Nanobody variants against a Mesorhizobium DUF2293 domain-containing protein

The target is a DUF2293 domain-containing protein from Mesorhizobium: MTAPTGRRRAIAKALTALLPLAPYADMEKIRTDAGSVHMKTLPPTIAVWLATIAHIRHMHTDYEKLLAEGYDRDSARFFVIEQTNIMLTRWRATRLLDADDEEE

The starting nanobody, numbered sequentially rather than by an antibody scheme: EVQLLESGGGEVQPGGSLRLSCAASGFTLGDYNMSWYRQAPGKQREWVSVIFYNGSINYAESVKGRFTISRDNAKNTLYLQMSSLRAEDTAVYYCARVALTEGGSIKKSWGQGTLVTVKP

The predicted pose of the binder on its target:
């Protein structure tokens, strides 16, 4: 009870801090994904960031359409950086993707 | 008005080479992400190569090492140098400008295509 509540609370706090104006439906999906088993070893802030980017790419960009056209993952990710940042900006996110993410 | 005119297609034997050109008008080619696509009979149109506005280049795995994308901004023209051609490369090749609309959606502008036939 206390351990799951602690991590769930930390994820919720990180998510609210990252995405203050994101719609509830998007927030719920991101929260669920960030708390998933495959992310349990990540710090909550990192899990929330990765879940946010994955969610926006899947639901709010042309990423999957570009993959279906045959683009490799790196090219498709590059194409949709701007689309991802448009959505992050609409949600007043405190962090954006860097167009030149090679430095990360 | 955005226009893209492909040329340079034709018949070639396996192992041969062709250079495709795509003359662009109505926009500055170097400011946009430009792609080559191809469509074989009975198949979906598929991506071949891209040159991004910043000059970065990528290729589909099936053409890596055999095809080279390039551009000449002074001529407003995109190129695809194809070598070591195979029967599987037979297709109509299309030039595409891939851009964002003001609403943030991807919009592609297509040429009419140029046919490449690799005969045995």
């Amino acid at each position: 009870m206390t351990a799951p509540t602690g991590r769930r609370r930390a994820i919720a706090k990180a998510l609210t801090a990252l995405l203050p104006l994101a719609p509830y439906a998007d927030m719920e999906k991101i929260r669920t994904d960030a708390g998933s088993v495959h992310m349990k070893t990540l710090p909550p802030t990192i899990a929330v960031w990765l879940a946010t980017i994955a969610h926006i790419r899947h639901m709010h960009t042309d990423y999957e359409k570009l993959l279906a056209e045959g683009y490799d993952r790196d090219s498709a990710r590059f194409f949709v950086i701007e689309q991802t940042n448009i959505m992050l900006t609409r949600w007043r996110a405190t962090r954006l993707l860097d167009a030149d993410d090679e430095e990360e | 008005e955005v226009q893209l005119l492909e040329s340079g297609g034709g018949e070639v034997q396996p192992g041969g080479s062709l250079r495709l050109s795509c003359a662009a008008s109505g926009f500055t080619l170097g400011d946009y992400n430009m792609s080559w696509y191809r469509q074989a009979p009975g198949k979906q149109r598929e991506w071949v190569s891209v040159i991004f506005y910043n000059g970065s280049i990528n290729y589909a795995e099936s053409v890596k090492g055999r095809f080279t994308i390039s551009r000449d901004n002074a001529k407003n023209t995109l190129y695809l140098q194809m070598s070591s051609l195979r029967a599987e490369d037979t297709a109509v090749y299309y030039c595409a400008r891939v851009a964002l609309t003001e609403g943030g959606s991807i919009k592609k502008s297509w040429g009419q295509g140029t046919l490449v036939t690799v005969k045995p």

Every structure and outcome here is a computer model's prediction, and none has been measured in a laboratory.

Round 1. With arginine in place of Asn58 in CDR2, the nanobody is less likely to bind, by the model. Asn58 hydrogen-bonds to the target's Ser75, whereas the variant cannot be placed reliably. A long, charged side chain may be a poor substitute in this short polar link. The starting design remains the current lead.

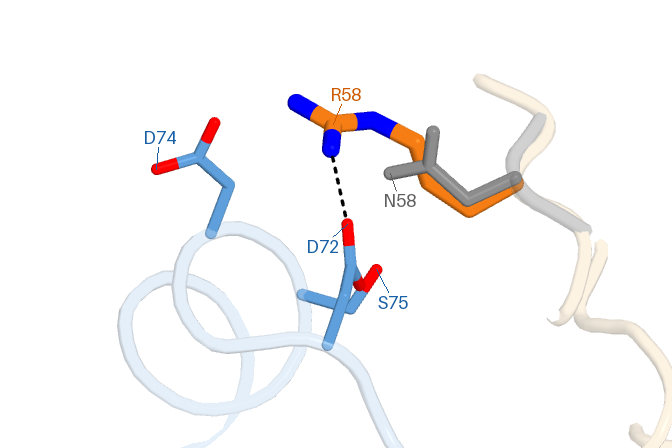
Arginine in place of Asn58 near target Asp72, Asp74 and Ser75, with the old side chain gray, the new one orange and target residues blue. Throughout, dashed lines are the polar contacts of just the one model drawn; the description keeps to bonds found in a majority of the models.

Round 2. Tyrosine in place of Ser35 in CDR1 and glutamate in place of Phe52 in CDR2 make predicted binding far less likely. Ser35 hydrogen-bonds to target Tyr71, and Phe52 rests against target Ser75, Phe78 and Phe79. The variant has no dependable pose. Crowding at position 35 or a charge beside the target's aromatic rings could each be responsible.

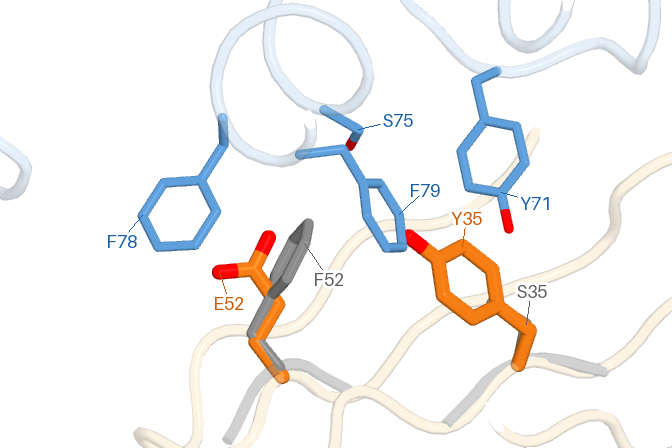
Tyrosine in place of Ser35 and glutamate in place of Phe52, laid onto the earlier pose beside target Tyr71, Ser75, Phe78 and Phe79.

Round 3. Serine in place of Val98 in CDR3 gives a design the model finds more likely to bind. Both side chains touch target Phe79, and the binder's Ile106 loses its contact with target Leu66, so the contacts do not explain the gain. This variant becomes the current lead.

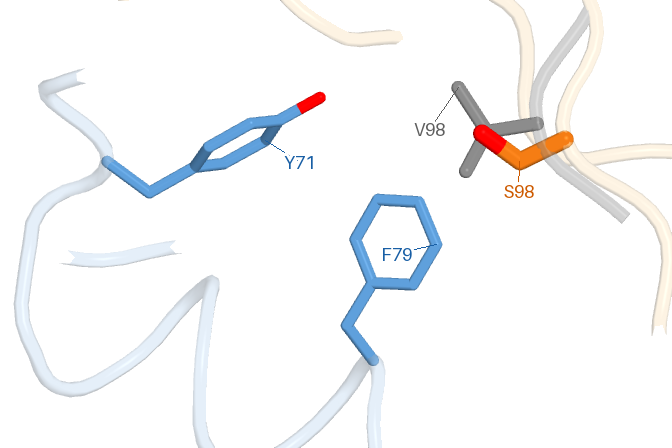
Serine in place of Val98, with target Tyr71 and Phe79.

Round 4. Aspartate in place of Tyr53 in CDR2, together with threonine in place of Ser98, leaves the nanobody far less likely to bind, by the model. In the current lead these positions meet target Phe78 and Phe79 respectively, but the variant's placement is uncertain. Trading an aromatic ring for a carboxylate beside a nonpolar group seems costly, although threonine may contribute.

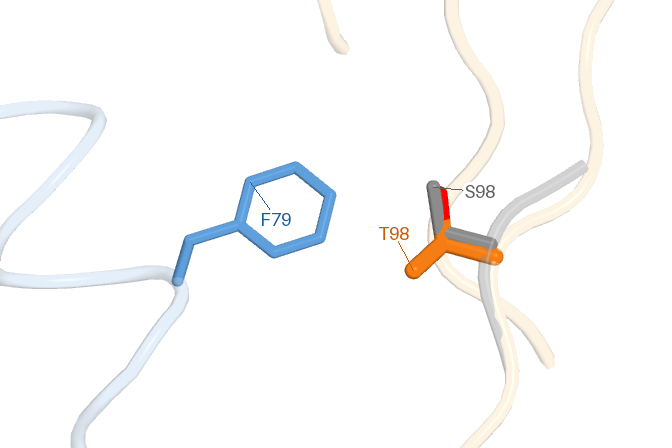
Threonine in place of Ser98, beside target Phe79.

Round 5. Histidine in place of Ile106 in CDR3 sharply lowers the predicted likelihood of binding. Ile106 lies against target Asp62, Phe79 and Gln83, and its backbone hydrogen-bonds to that aspartate. No convincing complex emerges with histidine, which suggests that a flat, polar ring suits this site much less than an aliphatic chain.

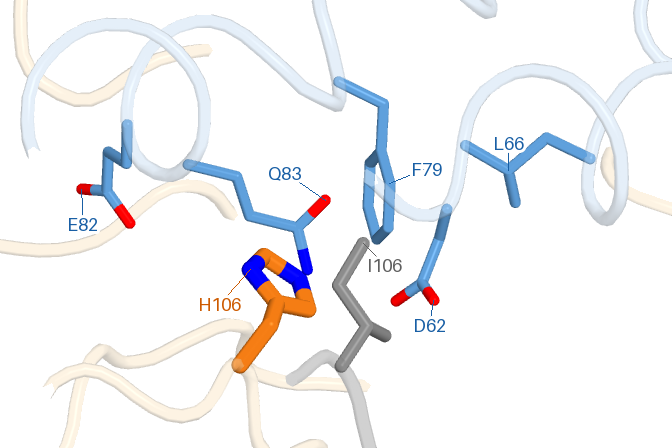
Histidine in place of Ile106, among target Asp62, Leu66, Phe79, Glu82 and Gln83.

Round 6. With lysine in place of Ser56 in CDR2 and leucine in place of Ile106, the design is more likely to bind, by the model. Ser56 has no consistent partner, while lysine reaches target Phe78, plausibly through its hydrocarbon stem. Leucine keeps isoleucine's backbone bond and packing partners. Either change could supply the gain, and both pass into the current lead.

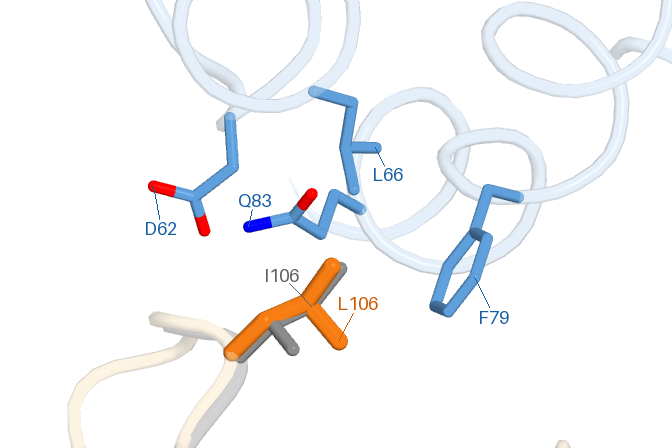
Leucine in place of Ile106, with target Asp62, Leu66, Phe79 and Gln83.

Round 7. Tyrosine in place of Phe52 and valine in place of Ser98 make binding far less likely in the model. Both original residues touch target Phe79, and Phe52 also meets target Ser75 and Phe78. The variant finds no reliable position. Tyrosine's extra hydroxyl may lack room or a hydrogen-bond partner, but its effect cannot be separated from valine's.

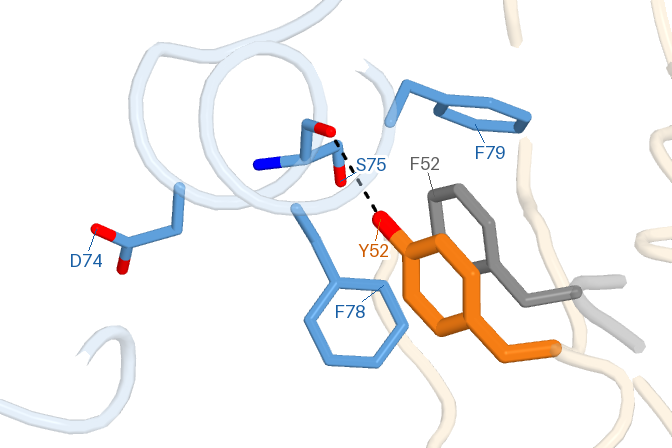
Tyrosine in place of Phe52, near target Asp74, Ser75, Phe78 and Phe79.

Round 8. A variant with aspartate in place of Asn33 in CDR1 and glycine in place of Val50 in CDR2 is predicted to be far less likely to bind. The current lead sets Asn33 against target Phe79 and Val50 against target Tyr71, while the variant's contacts cannot be read with confidence. One change brings charge to an aromatic surface and the other removes a nonpolar side chain, so both are plausible causes.

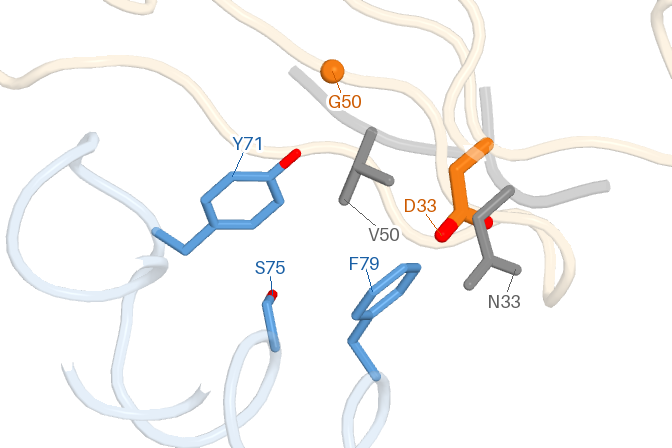
Aspartate in place of Asn33 and glycine in place of Val50, with target Tyr71, Ser75 and Phe79.

Round 9. Given isoleucine in place of Asn33 and methionine in place of Lys56, the model judges binding less likely. Position 33 still touches target Phe79, and position 56 still touches target Phe78. The contacts leave the decline unexplained, but more hydrophobic side chains evidently do not guarantee a better match to these rings.

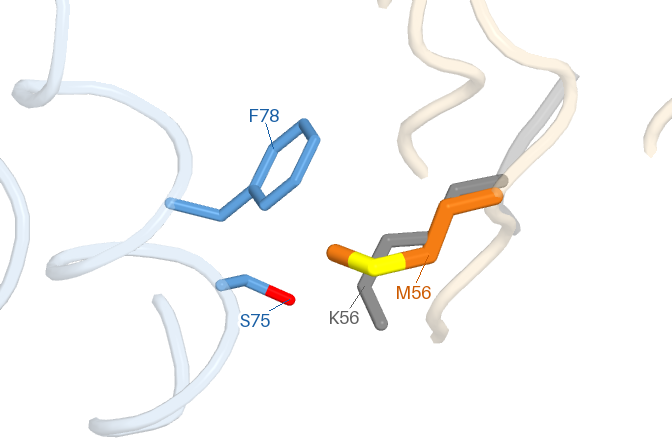
Methionine in place of Lys56, near target Ser75 and Phe78.

Round 10. Isoleucine in place of Asn54 and histidine in place of Asn58, both in CDR2, leave the design about as likely to bind, by the model. Isoleucine maintains contact with target Phe78. Histidine keeps the hydrogen bond to target Ser75 and also packs against it. Elsewhere, the binder's Tyr37 and Phe52 stop packing against target Tyr71 and Ser75 respectively, so gains and losses may cancel. Neither change is kept.

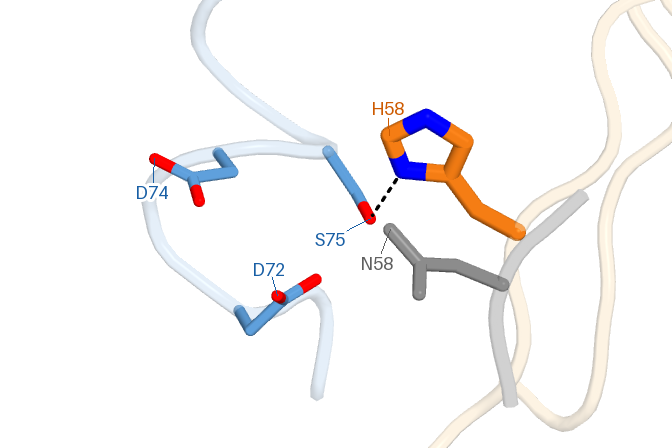
Histidine in place of Asn58, with target Asp72, Asp74 and Ser75.

Round 11. Lysine in place of Gly104 in CDR3 makes the nanobody far less likely to bind, as modelled. The backbone hydrogen bond to target Gln83 survives and lysine reaches target Ile86, but the binder's Leu106 loses its contact with that glutamine. Glycine may permit a loop shape that lysine strains, at a cost greater than the added contact repays.

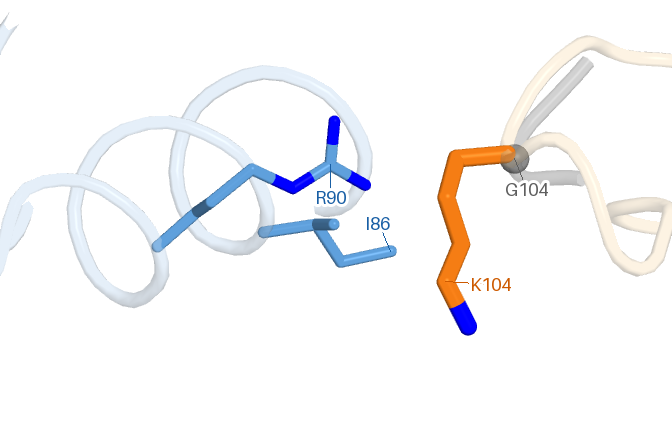
Lysine in place of Gly104, near target Ile86 and Arg90.

Round 12. With glutamate in place of Asn33, predicted binding becomes far less likely. Glutamate touches target Phe79 just as asparagine does, so no lost contact accounts for the drop. A reasonable inference is that the carboxylate is partly shielded from water beside a ring that cannot balance its charge.

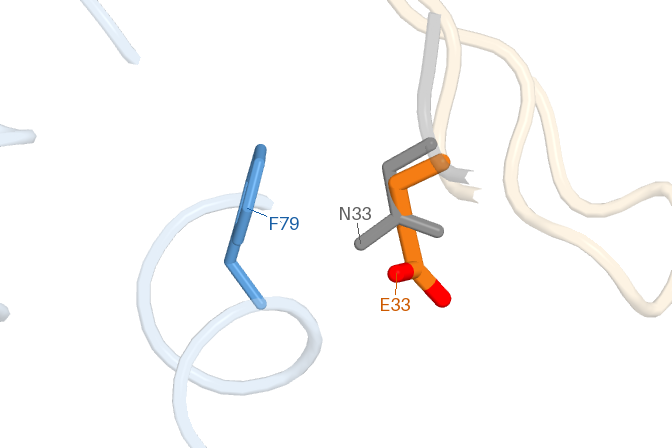
Glutamate in place of Asn33, beside target Phe79.

Round 13. Tyrosine in place of Phe52, now with isoleucine in place of Ser98, yields a design far less likely to bind, by the model. Both positions adjoin target Phe79 in the current lead, and the variant has no trustworthy pose. Tyrosine is the change shared with round 7 and thus a natural suspect, though both rounds also enlarge residue 98.

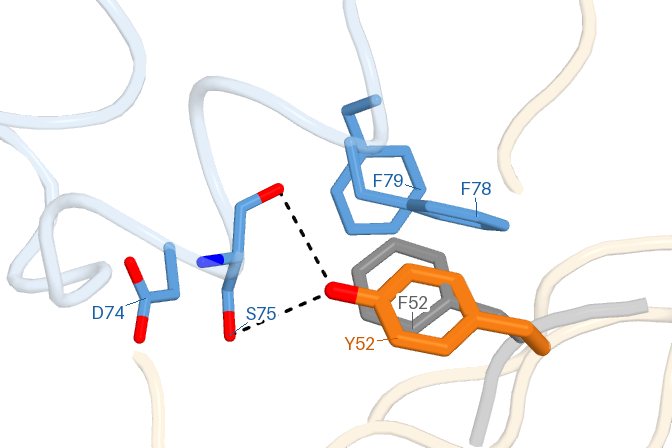
Tyrosine in place of Phe52, shown with target Asp74, Ser75, Phe78 and Phe79.

Round 14. Isoleucine in place of Asn54, this time alone, leaves the computed likelihood of binding essentially unchanged. Either residue leans on target Phe78, suggesting that this contact is fairly indifferent to polarity. The current lead keeps asparagine.

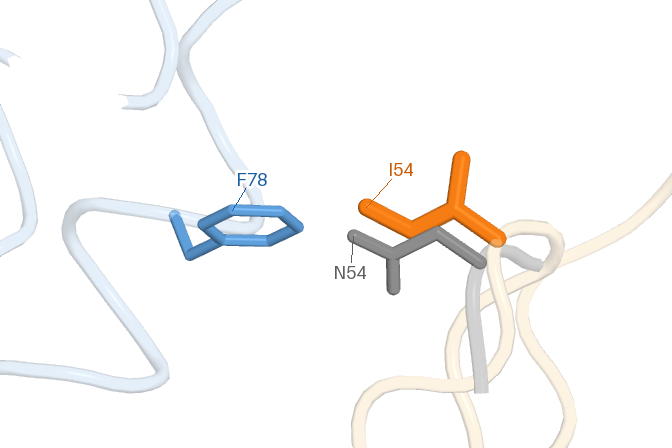
Isoleucine in place of Asn54, beside target Phe78.

Round 15. Valine in place of Ser98 and threonine in place of Ser105, both in CDR3, make the design more likely to bind, by the model. Residue 98 stays against target Phe79, and residue 105 still only grazes target Asp62 and Gln83. The binder's Val50 shifts from target Tyr71 to Phe79, its Leu106 trades target Gln83 for Leu66, and its Asn54 eases away from target Phe78. This repacking may underlie the gain. Since serine outperforms valine in round 3, either threonine drives the result or the preference at 98 depends on its neighbours. Both changes enter the current lead.

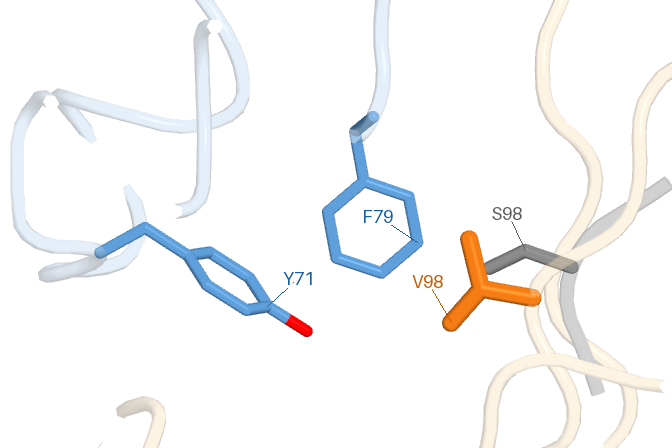
Valine in place of Ser98, with target Tyr71 and Phe79.

Round 16. With phenylalanine in place of Ser35 and proline in place of Asn54, the model finds binding far less likely. Ser35 hydrogen-bonds to target Tyr71, while Asn54 only brushes target Phe78, and the variant cannot be positioned with confidence. Phenylalanine removes the hydroxyl and adds bulk much like the tyrosine of round 2, although proline could also distort CDR2.

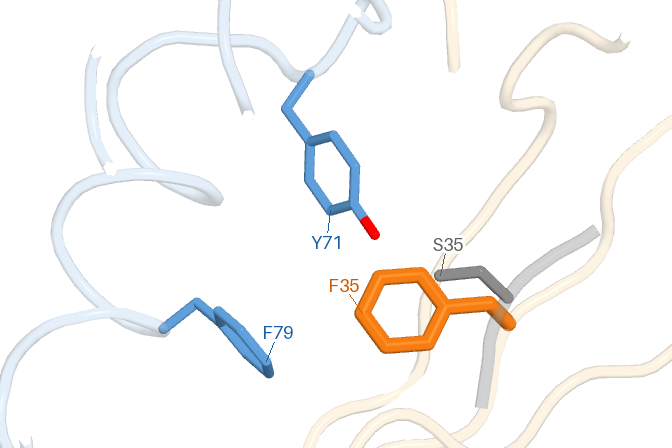
Phenylalanine in place of Ser35, near target Tyr71 and Phe79.

Round 17. Histidine in place of Asn33 lowers the modelled likelihood of binding. Contact with target Phe79 persists, but the binder's Asn58 loses a hydrogen bond to target Asp74, and its Leu106 parts from target Leu66. The larger side chain may alter how the whole nanobody sits.

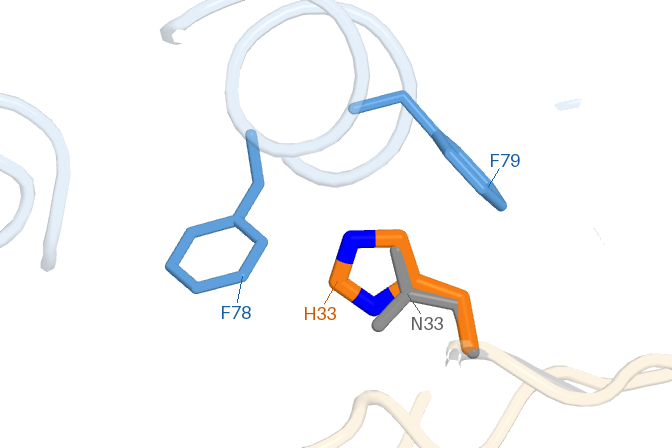
Histidine in place of Asn33, beside target Phe78 and Phe79.

Round 18. Tryptophan in place of Tyr53 and alanine in place of Val98 give a variant less likely to bind, by the model. Tryptophan only skims target Phe78, where tyrosine packs, while alanine still meets target Phe79. The binder's Val50 moves from that ring to target Tyr71, and its Asn54 regains target Phe78. The contacts lost in round 17 disappear here too, which may reflect a similar shift caused by either change.

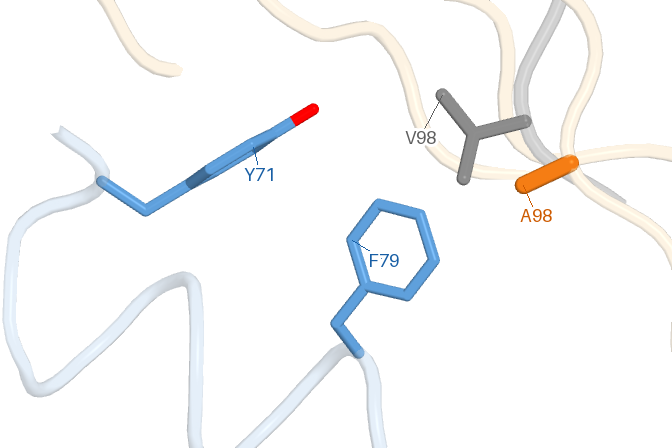
Alanine in place of Val98, with target Tyr71 and Phe79.

Round 19. With valine in place of Leu100 and isoleucine in place of Leu106, both in CDR3, binding is predicted to be less likely. Position 100 keeps target Glu82 but loses Gln83. Position 106 now meets target Gln83, giving up its backbone bond to target Asp62 and its packing against target Asp62, Leu66 and Phe79. The binder's Lys56 also leaves target Phe78. Both new side chains branch close to the backbone, which may seat this loop less well. The current lead stands.

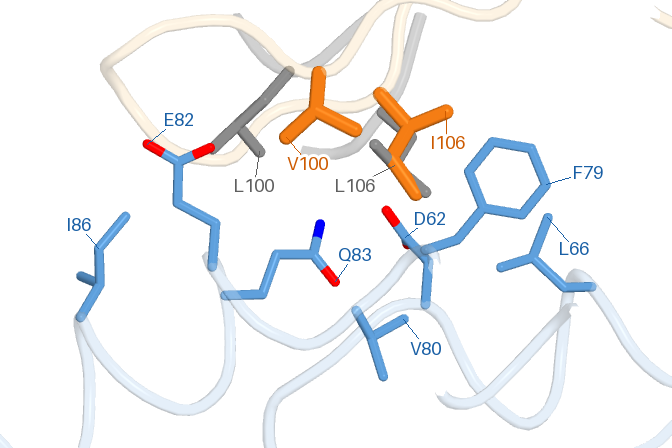
Valine in place of Leu100 and isoleucine in place of Leu106, among target Asp62, Leu66, Phe79, Glu82 and Gln83.

The best design overall is that of round 15, which is far more likely to bind than the start, by the model. It differs from the start by Lys56, Thr105 and Leu106, and its interface is confidently predicted.

Its sequence is: EVQLLESGGGEVQPGGSLRLSCAASGFTLGDYNMSWYRQAPGKQREWVSVIFYNGKINYAESVKGRFTISRDNAKNTLYLQMSSLRAEDTAVYYCARVALTEGGTLKKSWGQGTLVTVKP

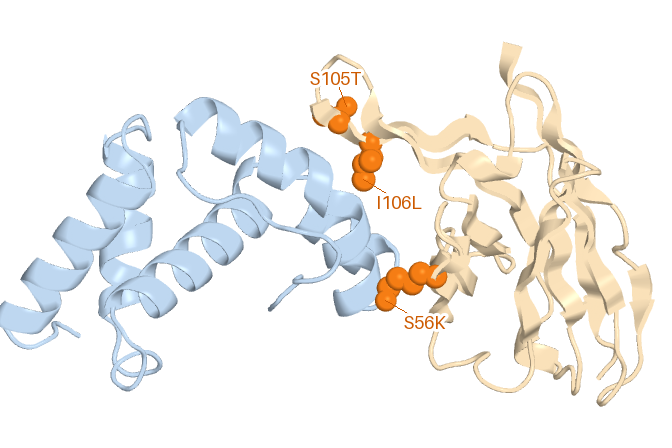
The final complex, with the target pale blue, the binder pale orange and side chains that differ from the start as orange spheres.

The predictions favor a binder that covers the target's helical Phe78 and Phe79 with well-fitted, mostly uncharged side chains. The binder's Phe52 spans both rings, with Tyr53 and Lys56 on the first and Asn33, Val50, Val98 and Leu106 on the second. In CDR3, Leu106 also reaches target Leu66, Leu100 covers target Glu82 and Gln83, and the backbones of Gly104 and Leu106 bond to target Gln83 and Asp62 respectively. Position 98 takes serine or valine depending on context, and position 54 accepts asparagine or isoleucine.

Polar partners complete the predicted interface. The binder's small Ser35 hydrogen-bonds to target Tyr71, its Asn58 bonds to target Asp74 and Ser75, and its Lys56 forms a salt bridge with that aspartate. Framework residues Tyr37 and Trp47, along with Lys108 of CDR3, engage the target stretch from Glu69 to Tyr71, though no round tests them.

The predictions most clearly disfavor glutamate at binder position 33, lysine at 104 and histidine at 106, followed by histidine at 33 and arginine at 58. On the less certain evidence of paired changes, they also argue against aromatic bulk at 35, glycine at 50, and replacing Phe52 or Tyr53, even with another aromatic residue.